# Nanobody changes against a Sphingomonas RNA methylase domain

The surface this nanobody covers is a patch of helices and neighboring loops, where charged side chains lie beside hydrophobic ones. It belongs to a ribosomal RNA adenine methylase transferase N-terminal domain-containing protein from Sphingomonas.

Target sequence: MSGPVNDWLNFVQRMARNPRAIGAISPASAALAETMAAQVDFSAPGRVLELGPGTGAVTKALIRRGMGTEKVVAIEADATFARLLRGRFPGLDVVEGDATDARRLERLGPFSAIISSLPLLNFPNHERVALVRELLRLVPPGAPFVQYSYGVKPPLPRSADLKVTLAARVWRNLPPARIWLFQTRGADALETERVWEKVG

Starting nanobody sequence: EVQLLESGGGEVQPGGSLRLSCAASGFTISDKWTSWYRQAPGKQREWVSVIGVLGGTYYAESVKGRFTISRDNAKNTLYLQMSSLRAEDTAVYYCAKLTASMSGIRKNYWGQGTLVTVKP

The two are predicted to dock like this:
Amino acid sequence: MSGPVNDWLNFVQRMARNPRAIGAISPASAALAETMAAQVDFSAPGRVLELGPGTGAVTKALIRRGMGTEKVVAIEADATFARLLRGRFPGLDVVEGDATDARRLERLGPFSAIISSLPLLNFPNHERVALVRELLRLVPPGAPFVQYSYGVKPPLPRSADLKVTLAARVWRNLPPARIWLFQTRGADALETERVWEKVG
Amino acid sequence: EVQLLESGGGEVQPGGSLRLSCAASGFTISDKWTSWYRQAPGKQREWVSVIGVLGGTYYAESVKGRFTISRDNAKNTLYLQMSSLRAEDTAVYYCAKLTASMSGIRKNYWGQGTLVTVKP
């Protein structure tokens, strides 16, 4: 059975093949993965879209919390990680593909939440915002896009239609990480925010 | 071969309007993220707007509310409708096909550009 040492070895091998893709990001710790999984409402209708699961630390946390494998769609661009995930999680819907292919992802829906291990900090700000906004079109308004990052600053700017919330700090991770929720606002909430902004 | 050909640039007064076009070949424009960028003399190329595969649009703060990105899938053409133009909008405008991997590898295909001049 795979364990933490084998996960570390798989991550190191992946780093050696694609240094730019990994950046300085290490595999998510068990503590980080559990805290990420805790942000997802397992009772909501629709599947959970998991982006860039790598060796599957967050995937494992979702399943251990009682989510059936049929409720998760895992999108992994790396063929080696995709094969690893299929072996580790029999019955998991692993799609070898790119998270930017939103039309393909739309066909795999409906989704109730997105949970992401993508290295968003490797993207310019406008590309991060555009990607997150496109992917949030795959879920109902208010549904969470759950993302971790290592910086102290929010990985996305706030805007009238995009809510950015710090959900948790995870100190039992190397390095310590923050978990962020991105959500679109409903039309009525946007109108209220606009009126408030004009008056204030 | 991927090709992008911008047109529609020219001179305009402040407050005026222009519509830029970008004819695409070698790919289906509705299947890819496509963007407008601009480069003013002596400045770095900066992002202006993007339209995603699902039709979501996003704008640089400096142009929000004045510029509208759109596409015509039948003509395989990207557009930028510019209104309320200002002197600082003077630049060569480029369309781009963004080929991005979520691994962080990025490759853009660029057109030759079209010049927009807003008289001071």

Residues are numbered sequentially along each chain, not by an antibody scheme. All structures and binding outcomes here are computational predictions and have not been measured experimentally.

## Design 1: S30->R

In the binder's CDR1, S30 hydrogen-bonds through its backbone to the target's R103. What does arginine do here?

The design ranks about level with the start, which remains the running best. R30 keeps the bond and lies against R103, and the binder's D31 gains a salt bridge to that same residue. Repulsion between the two arginines may cancel these gains.

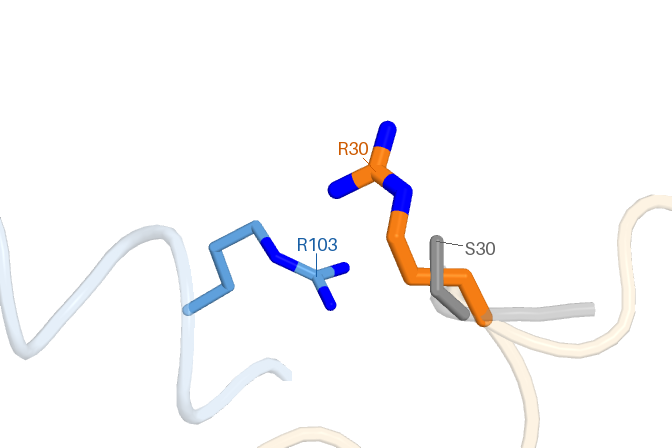
S30->R beside the target's R103, with the old side chain gray, the new one orange and the target's residue blue. In every panel, a dashed line is a polar contact in that particular model; the text counts only contacts that most of the models share.

## Design 2: A100->I

The binder's A100, in CDR3, only grazes the target's D98 and T100. How does the larger isoleucine fare?

It is expected to enhance affinity greatly, and this design becomes the running best. I100 rests against the target's T100 and F123, and its backbone hydrogen-bonds to T100. The branched hydrocarbon probably fills space that alanine leaves empty, shielding the phenylalanine ring from water.

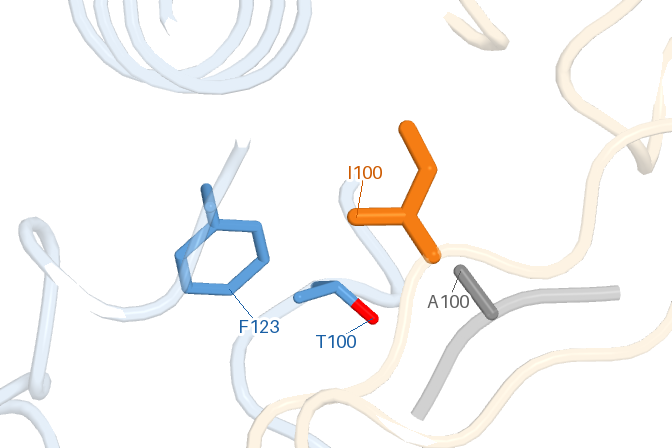
A100->I with the target's T100 and F123.

## Design 3: G56->R

G56, in the binder's CDR2, makes faint contact with the target's E134 and R137. What follows when it becomes arginine?

The design ranks far worse than the running best, so glycine stays. The model gives no reliable placement for R56, so contacts cannot explain the result. The loop may need glycine's small size or flexible backbone.

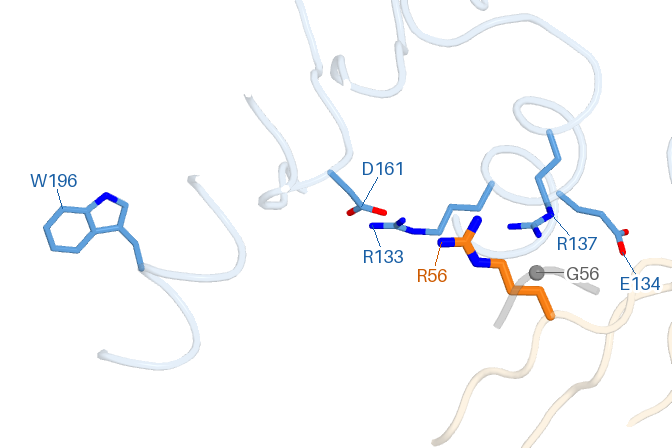
G56->R with the target's R133, E134, R137, D161 and W196.

## Design 4: G55->F

Next door, the binder's G55 just brushes the target's E134. What is the effect of phenylalanine?

The ranking hardly moves, and the change is not kept. F55 has the same marginal contact with E134, which suggests that the ring finds room but little to lie against.

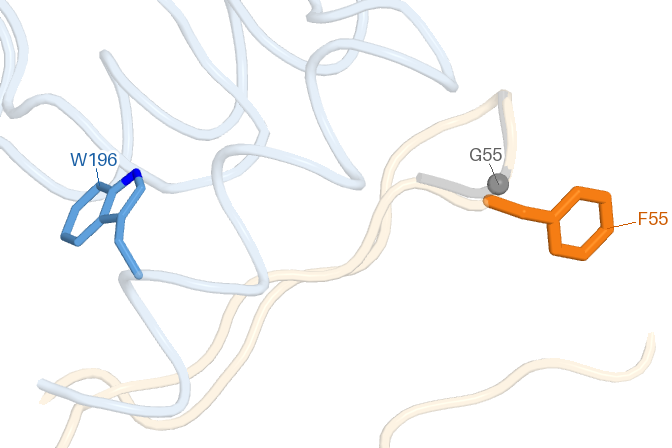
G55->F with the target's W196.

## Design 5: V53->D

The binder's V53, in CDR2, leans on the target's R103 and hydrogen-bonds through its backbone to R103 and E134. How does aspartate compare?

It ranks far higher and joins I100 in the running best. D53 keeps those bonds, packs against the target's A102 and adds hydrogen bonds to the backbone of A102 and R103. Nearby, the binder's W33 and L54 gain contact with the target's T100 and R103, respectively, and the binder's G55 backbone bonds to E134.

A short carboxylate suits the exposed backbone NH groups at the start of a helix. That pairing probably outweighs repulsion from the target's nearby D101 and E134.

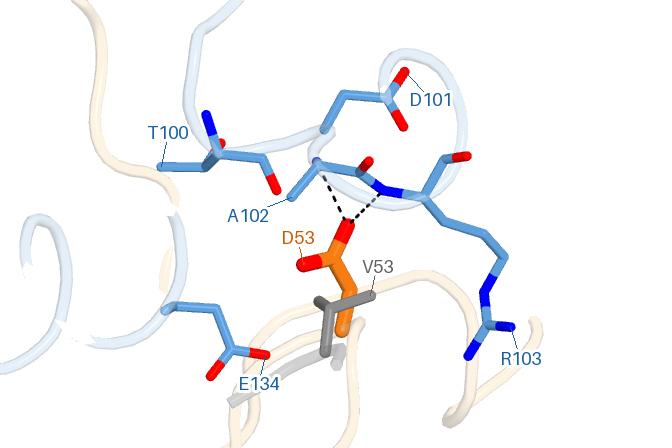
V53->D among the target's T100, D101, A102, R103 and E134.

## Design 6: L54->A

L54 of the binder's CDR2 sits among the target's A102, R103, E106, E134, R137 and L138, with a backbone hydrogen bond to E134. What happens with alanine?

Predicted affinity falls sharply, and leucine is retained. A54 touches only R103. Although the binder's D53 gains contact with the target's D101, binder positions 53, 54 and 55 all lose their backbone bonds to E134, and the binder's Y58 stops packing against it. Leucine seems to anchor the loop between two helical stretches.

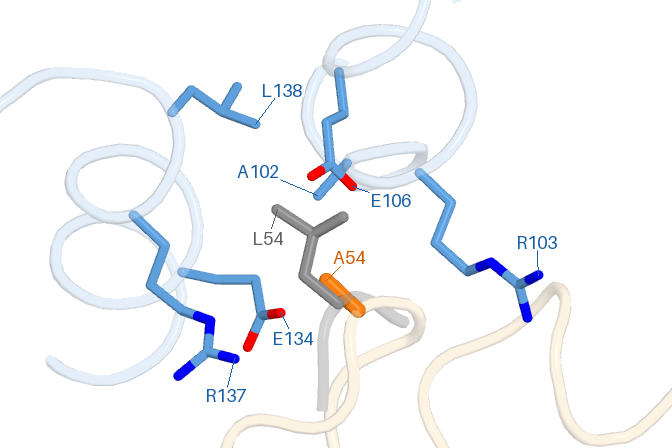
L54->A with the target's A102, R103, E106, E134, R137 and L138.

## Design 7: S101->G

In CDR3, the binder's S101 lightly touches the target's D98 and F123. Where does glycine place the design?

It ranks lower than the running best, which keeps serine. G101 skims only D98, a difference too small to explain the result well. Glycine may loosen the loop between the binder's I100 and M102, both of which contact the target.

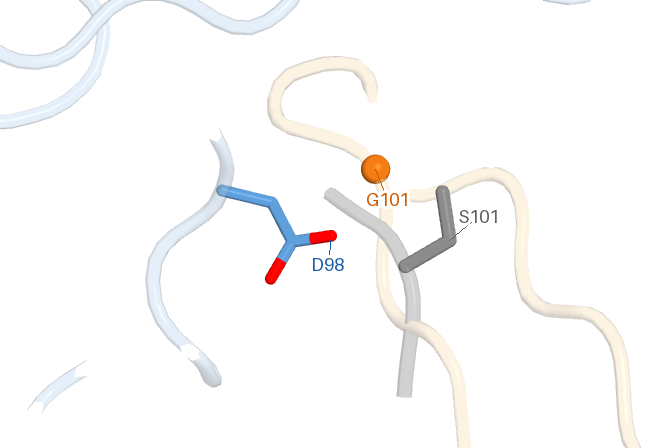
S101->G near the target's D98.

## Design 8: R106->N

The binder's R106, also in CDR3, lies along the target's E127 and forms a salt bridge with it. What does asparagine bring?

This change is expected to reduce affinity and is dropped. N106 hydrogen-bonds to E127, but the salt bridge and packing are gone, and the binder's M102 loses contact with the target's I75 and A99. A short, neutral amide apparently cannot replace arginine's reach and charge.

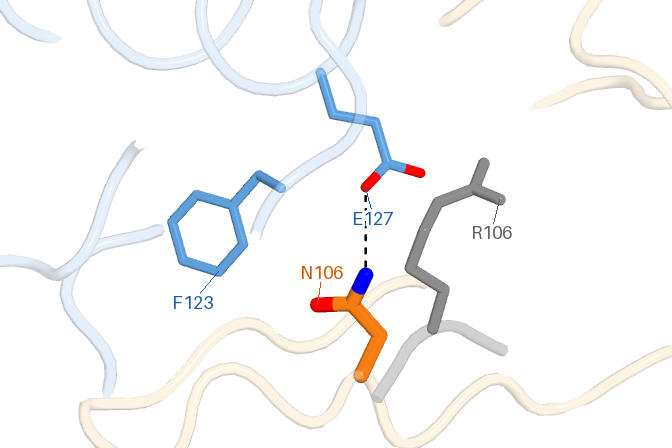
R106->N with the target's F123 and E127.

## Design 9: D53->I

The binder's D53 bonds to the backbone of the target's A102 and R103 while sitting near the acidic D101 and E134. How does uncharged isoleucine do?

The design ranks worse, so aspartate stays. I53 packs against D101 and R103 and keeps the bonds made by its own backbone, but its side chain cannot hydrogen-bond. The binder also loses G55's bond to E134 and R106's packing against the target's E127. Relief from charge repulsion appears to be worth less than aspartate's bonds.

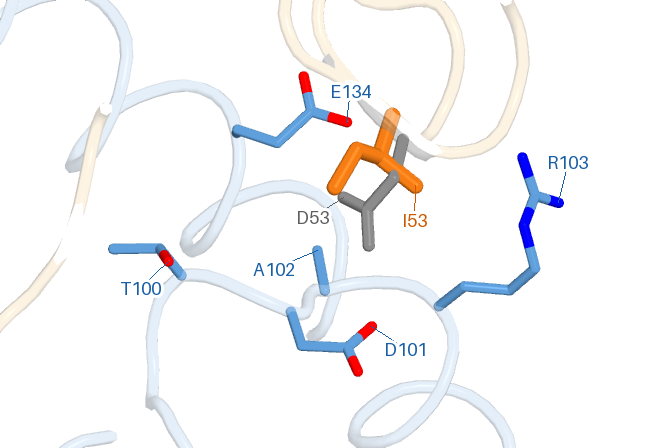
D53->I with the target's T100, D101, A102, R103 and E134.

## Design 10: D53->E

Besides bonding to the target's backbone, the binder's D53 fits against the target's A102. What comes of glutamate, with the same charge and one more carbon?

Glutamate ranks lower and is not carried forward. E53 still bonds to the backbone of A102 and R103, but no longer packs against A102, and the binder's M102 loses contact with the target's I75. Length therefore seems to matter along with hydrogen bonding, with the shorter acid fitting more snugly.

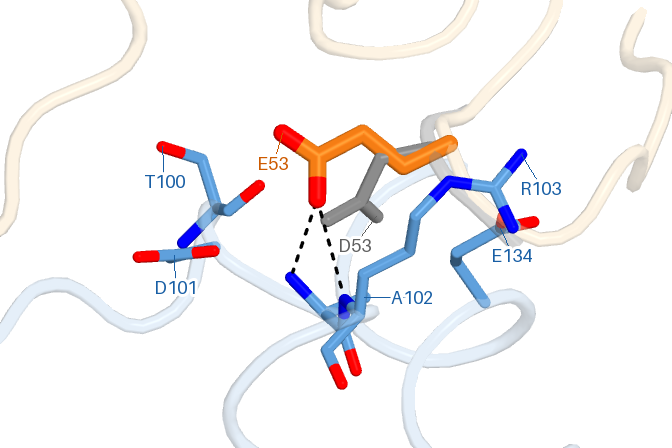
D53->E with the target's T100, D101, A102, R103 and E134.

## Design 11: N108->Y

Near the end of CDR3, the binder's N108 has no consistent contact with the target. What difference does tyrosine make?

The design ranks better and becomes the running best. Y108 hydrogen-bonds to the target's E127, probably because tyrosine spans a gap that asparagine cannot. Elsewhere, the target's R103 gains a hydrogen bond from the binder's S30 and loses the one to the backbone of the binder's D53.

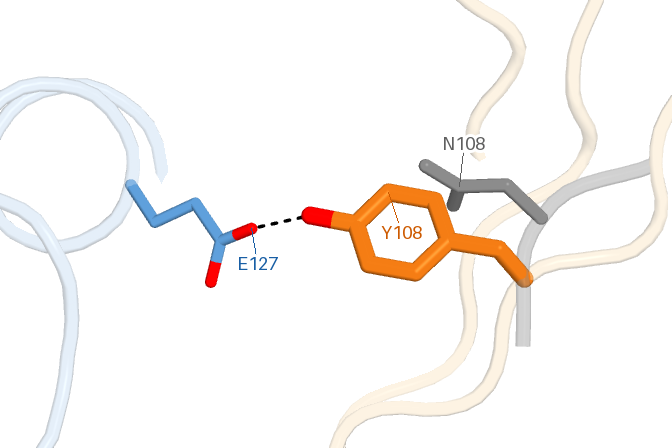
N108->Y with the target's E127.

## Design 12: G55->A

The binder's G55 now hydrogen-bonds through its backbone to the target's E134. What does alanine's added methyl group do?

Expected affinity is essentially unchanged, and glycine remains. A55 keeps the bond, while the binder's D53 picks up contact with the target's D101. As with phenylalanine earlier, the side chain here seems to matter little.

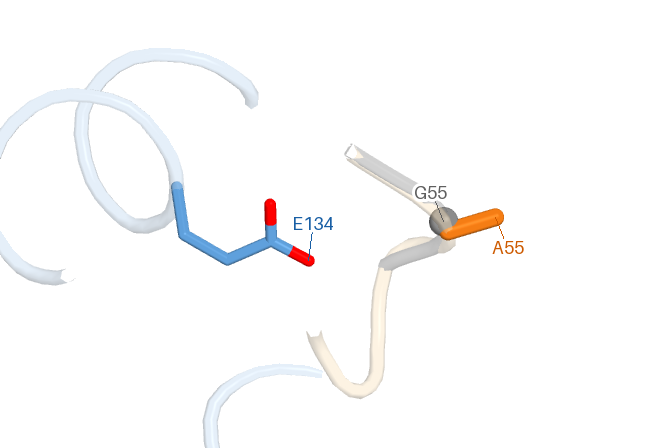
G55->A beside the target's E134.

## Design 13: D53->V

With Y108 in place, the binder's D53 packs against the target's A102 and R103 and bonds to their backbone. How does the original valine fare in this setting?

It ranks far worse, leaving the running best as it is. V53 still touches both residues but lacks the side-chain bonds to their backbone. The binder's L98 gains contact with the target's E127, yet R103 loses a hydrogen bond from the binder's S30 and contact with L54, and the binder's G55 loses its bond to the target's E134. Aspartate likely helps position its neighbors too.

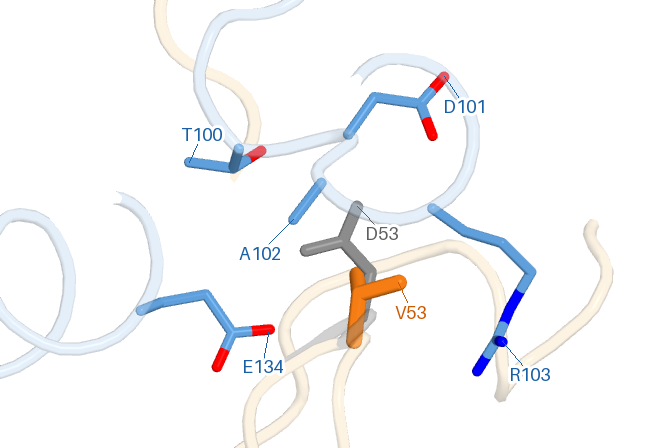
D53->V with the target's T100, D101, A102, R103 and E134.

## Design 14: Y58->F

Y58, in the binder's CDR2, covers the target's A130, R133 and E134 and hydrogen-bonds to both the backbone and side chain of E134. What happens without its hydroxyl group?

The two designs rank about equally, and tyrosine stays. F58 still lies against A130 and R133 but gives up the contacts with E134. The hydroxyl's bonds may only just repay the cost of taking it out of water.

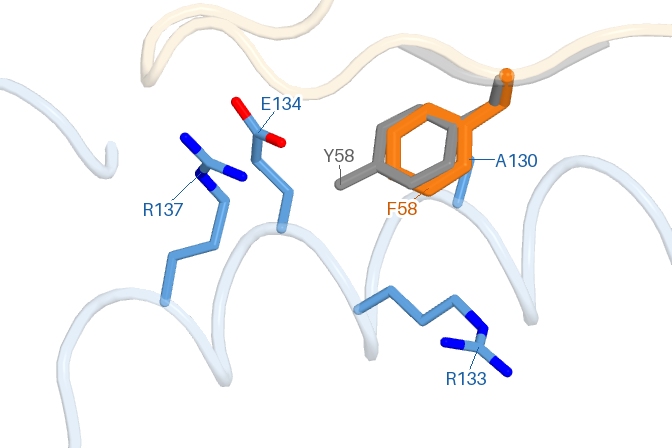
Y58->F with the target's A130, R133, E134 and R137.

## Design 15: S103->Y

The binder's S103, in CDR3, has only a glancing contact with the target's P119. How does tyrosine compare?

There is no clear shift in rank, so serine is kept. Y103 hydrogen-bonds to the target's E76 and meets D78 and F81, and the binder's T99 gains contact with the target's D98. However, the binder's I100 and M102 lose contact with the target's A99 and E76, respectively, so gains and losses may balance.

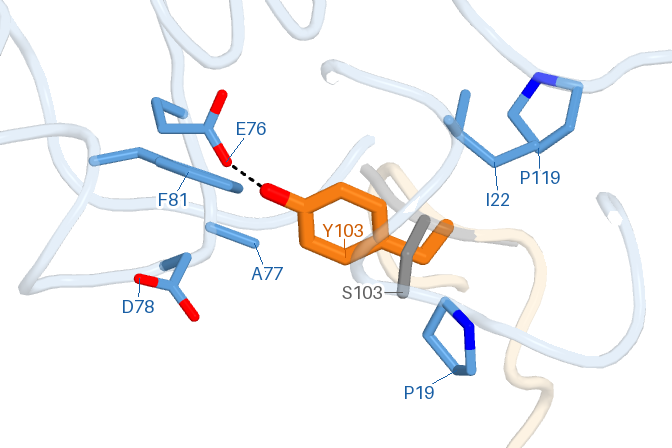
S103->Y with target residues including E76, D78, F81 and P119.

## The overall best design

Design 11, carrying A100->I, V53->D and N108->Y, is the overall best. It ranks far higher than the start, and its interface is predicted with confidence.

Final sequence: EVQLLESGGGEVQPGGSLRLSCAASGFTISDKWTSWYRQAPGKQREWVSVIGDLGGTYYAESVKGRFTISRDNAKNTLYLQMSSLRAEDTAVYYCAKLTISMSGIRKYYWGQGTLVTVKP

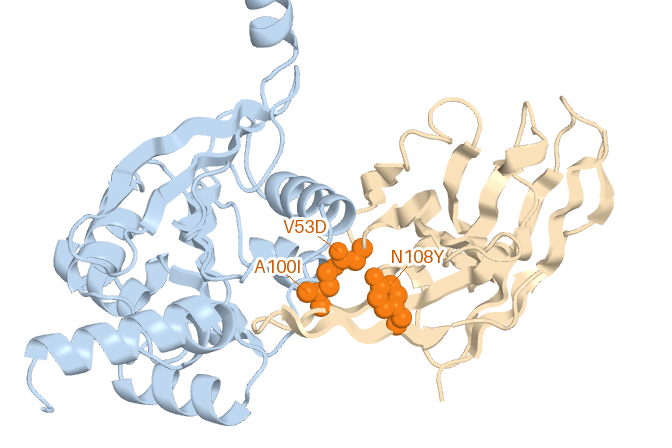
The final complex, with the target pale blue, the binder pale orange and the side chains that differ from the start as orange spheres.

## What this target wants from a binder

In the binder's CDR2, the predictions favor aspartate at 53 to bond with the target's backbone at A102 and R103, leucine at 54 to pack between the helical stretches, and glycine at 56. In CDR3, they favor hydrophobic isoleucine at 100 against the target's T100 and F123, with arginine at 106 and tyrosine at 108 both reaching the target's E127. The binder's W33 and M102 also pack broadly in the model, though neither is varied.

The predictions disfavor valine, isoleucine or glutamate at binder position 53, alanine at 54, arginine at 56, glycine at 101 and asparagine at 106. Added bulk at 30, 55 or 103 brings no expected benefit, and either tyrosine or phenylalanine serves at 58.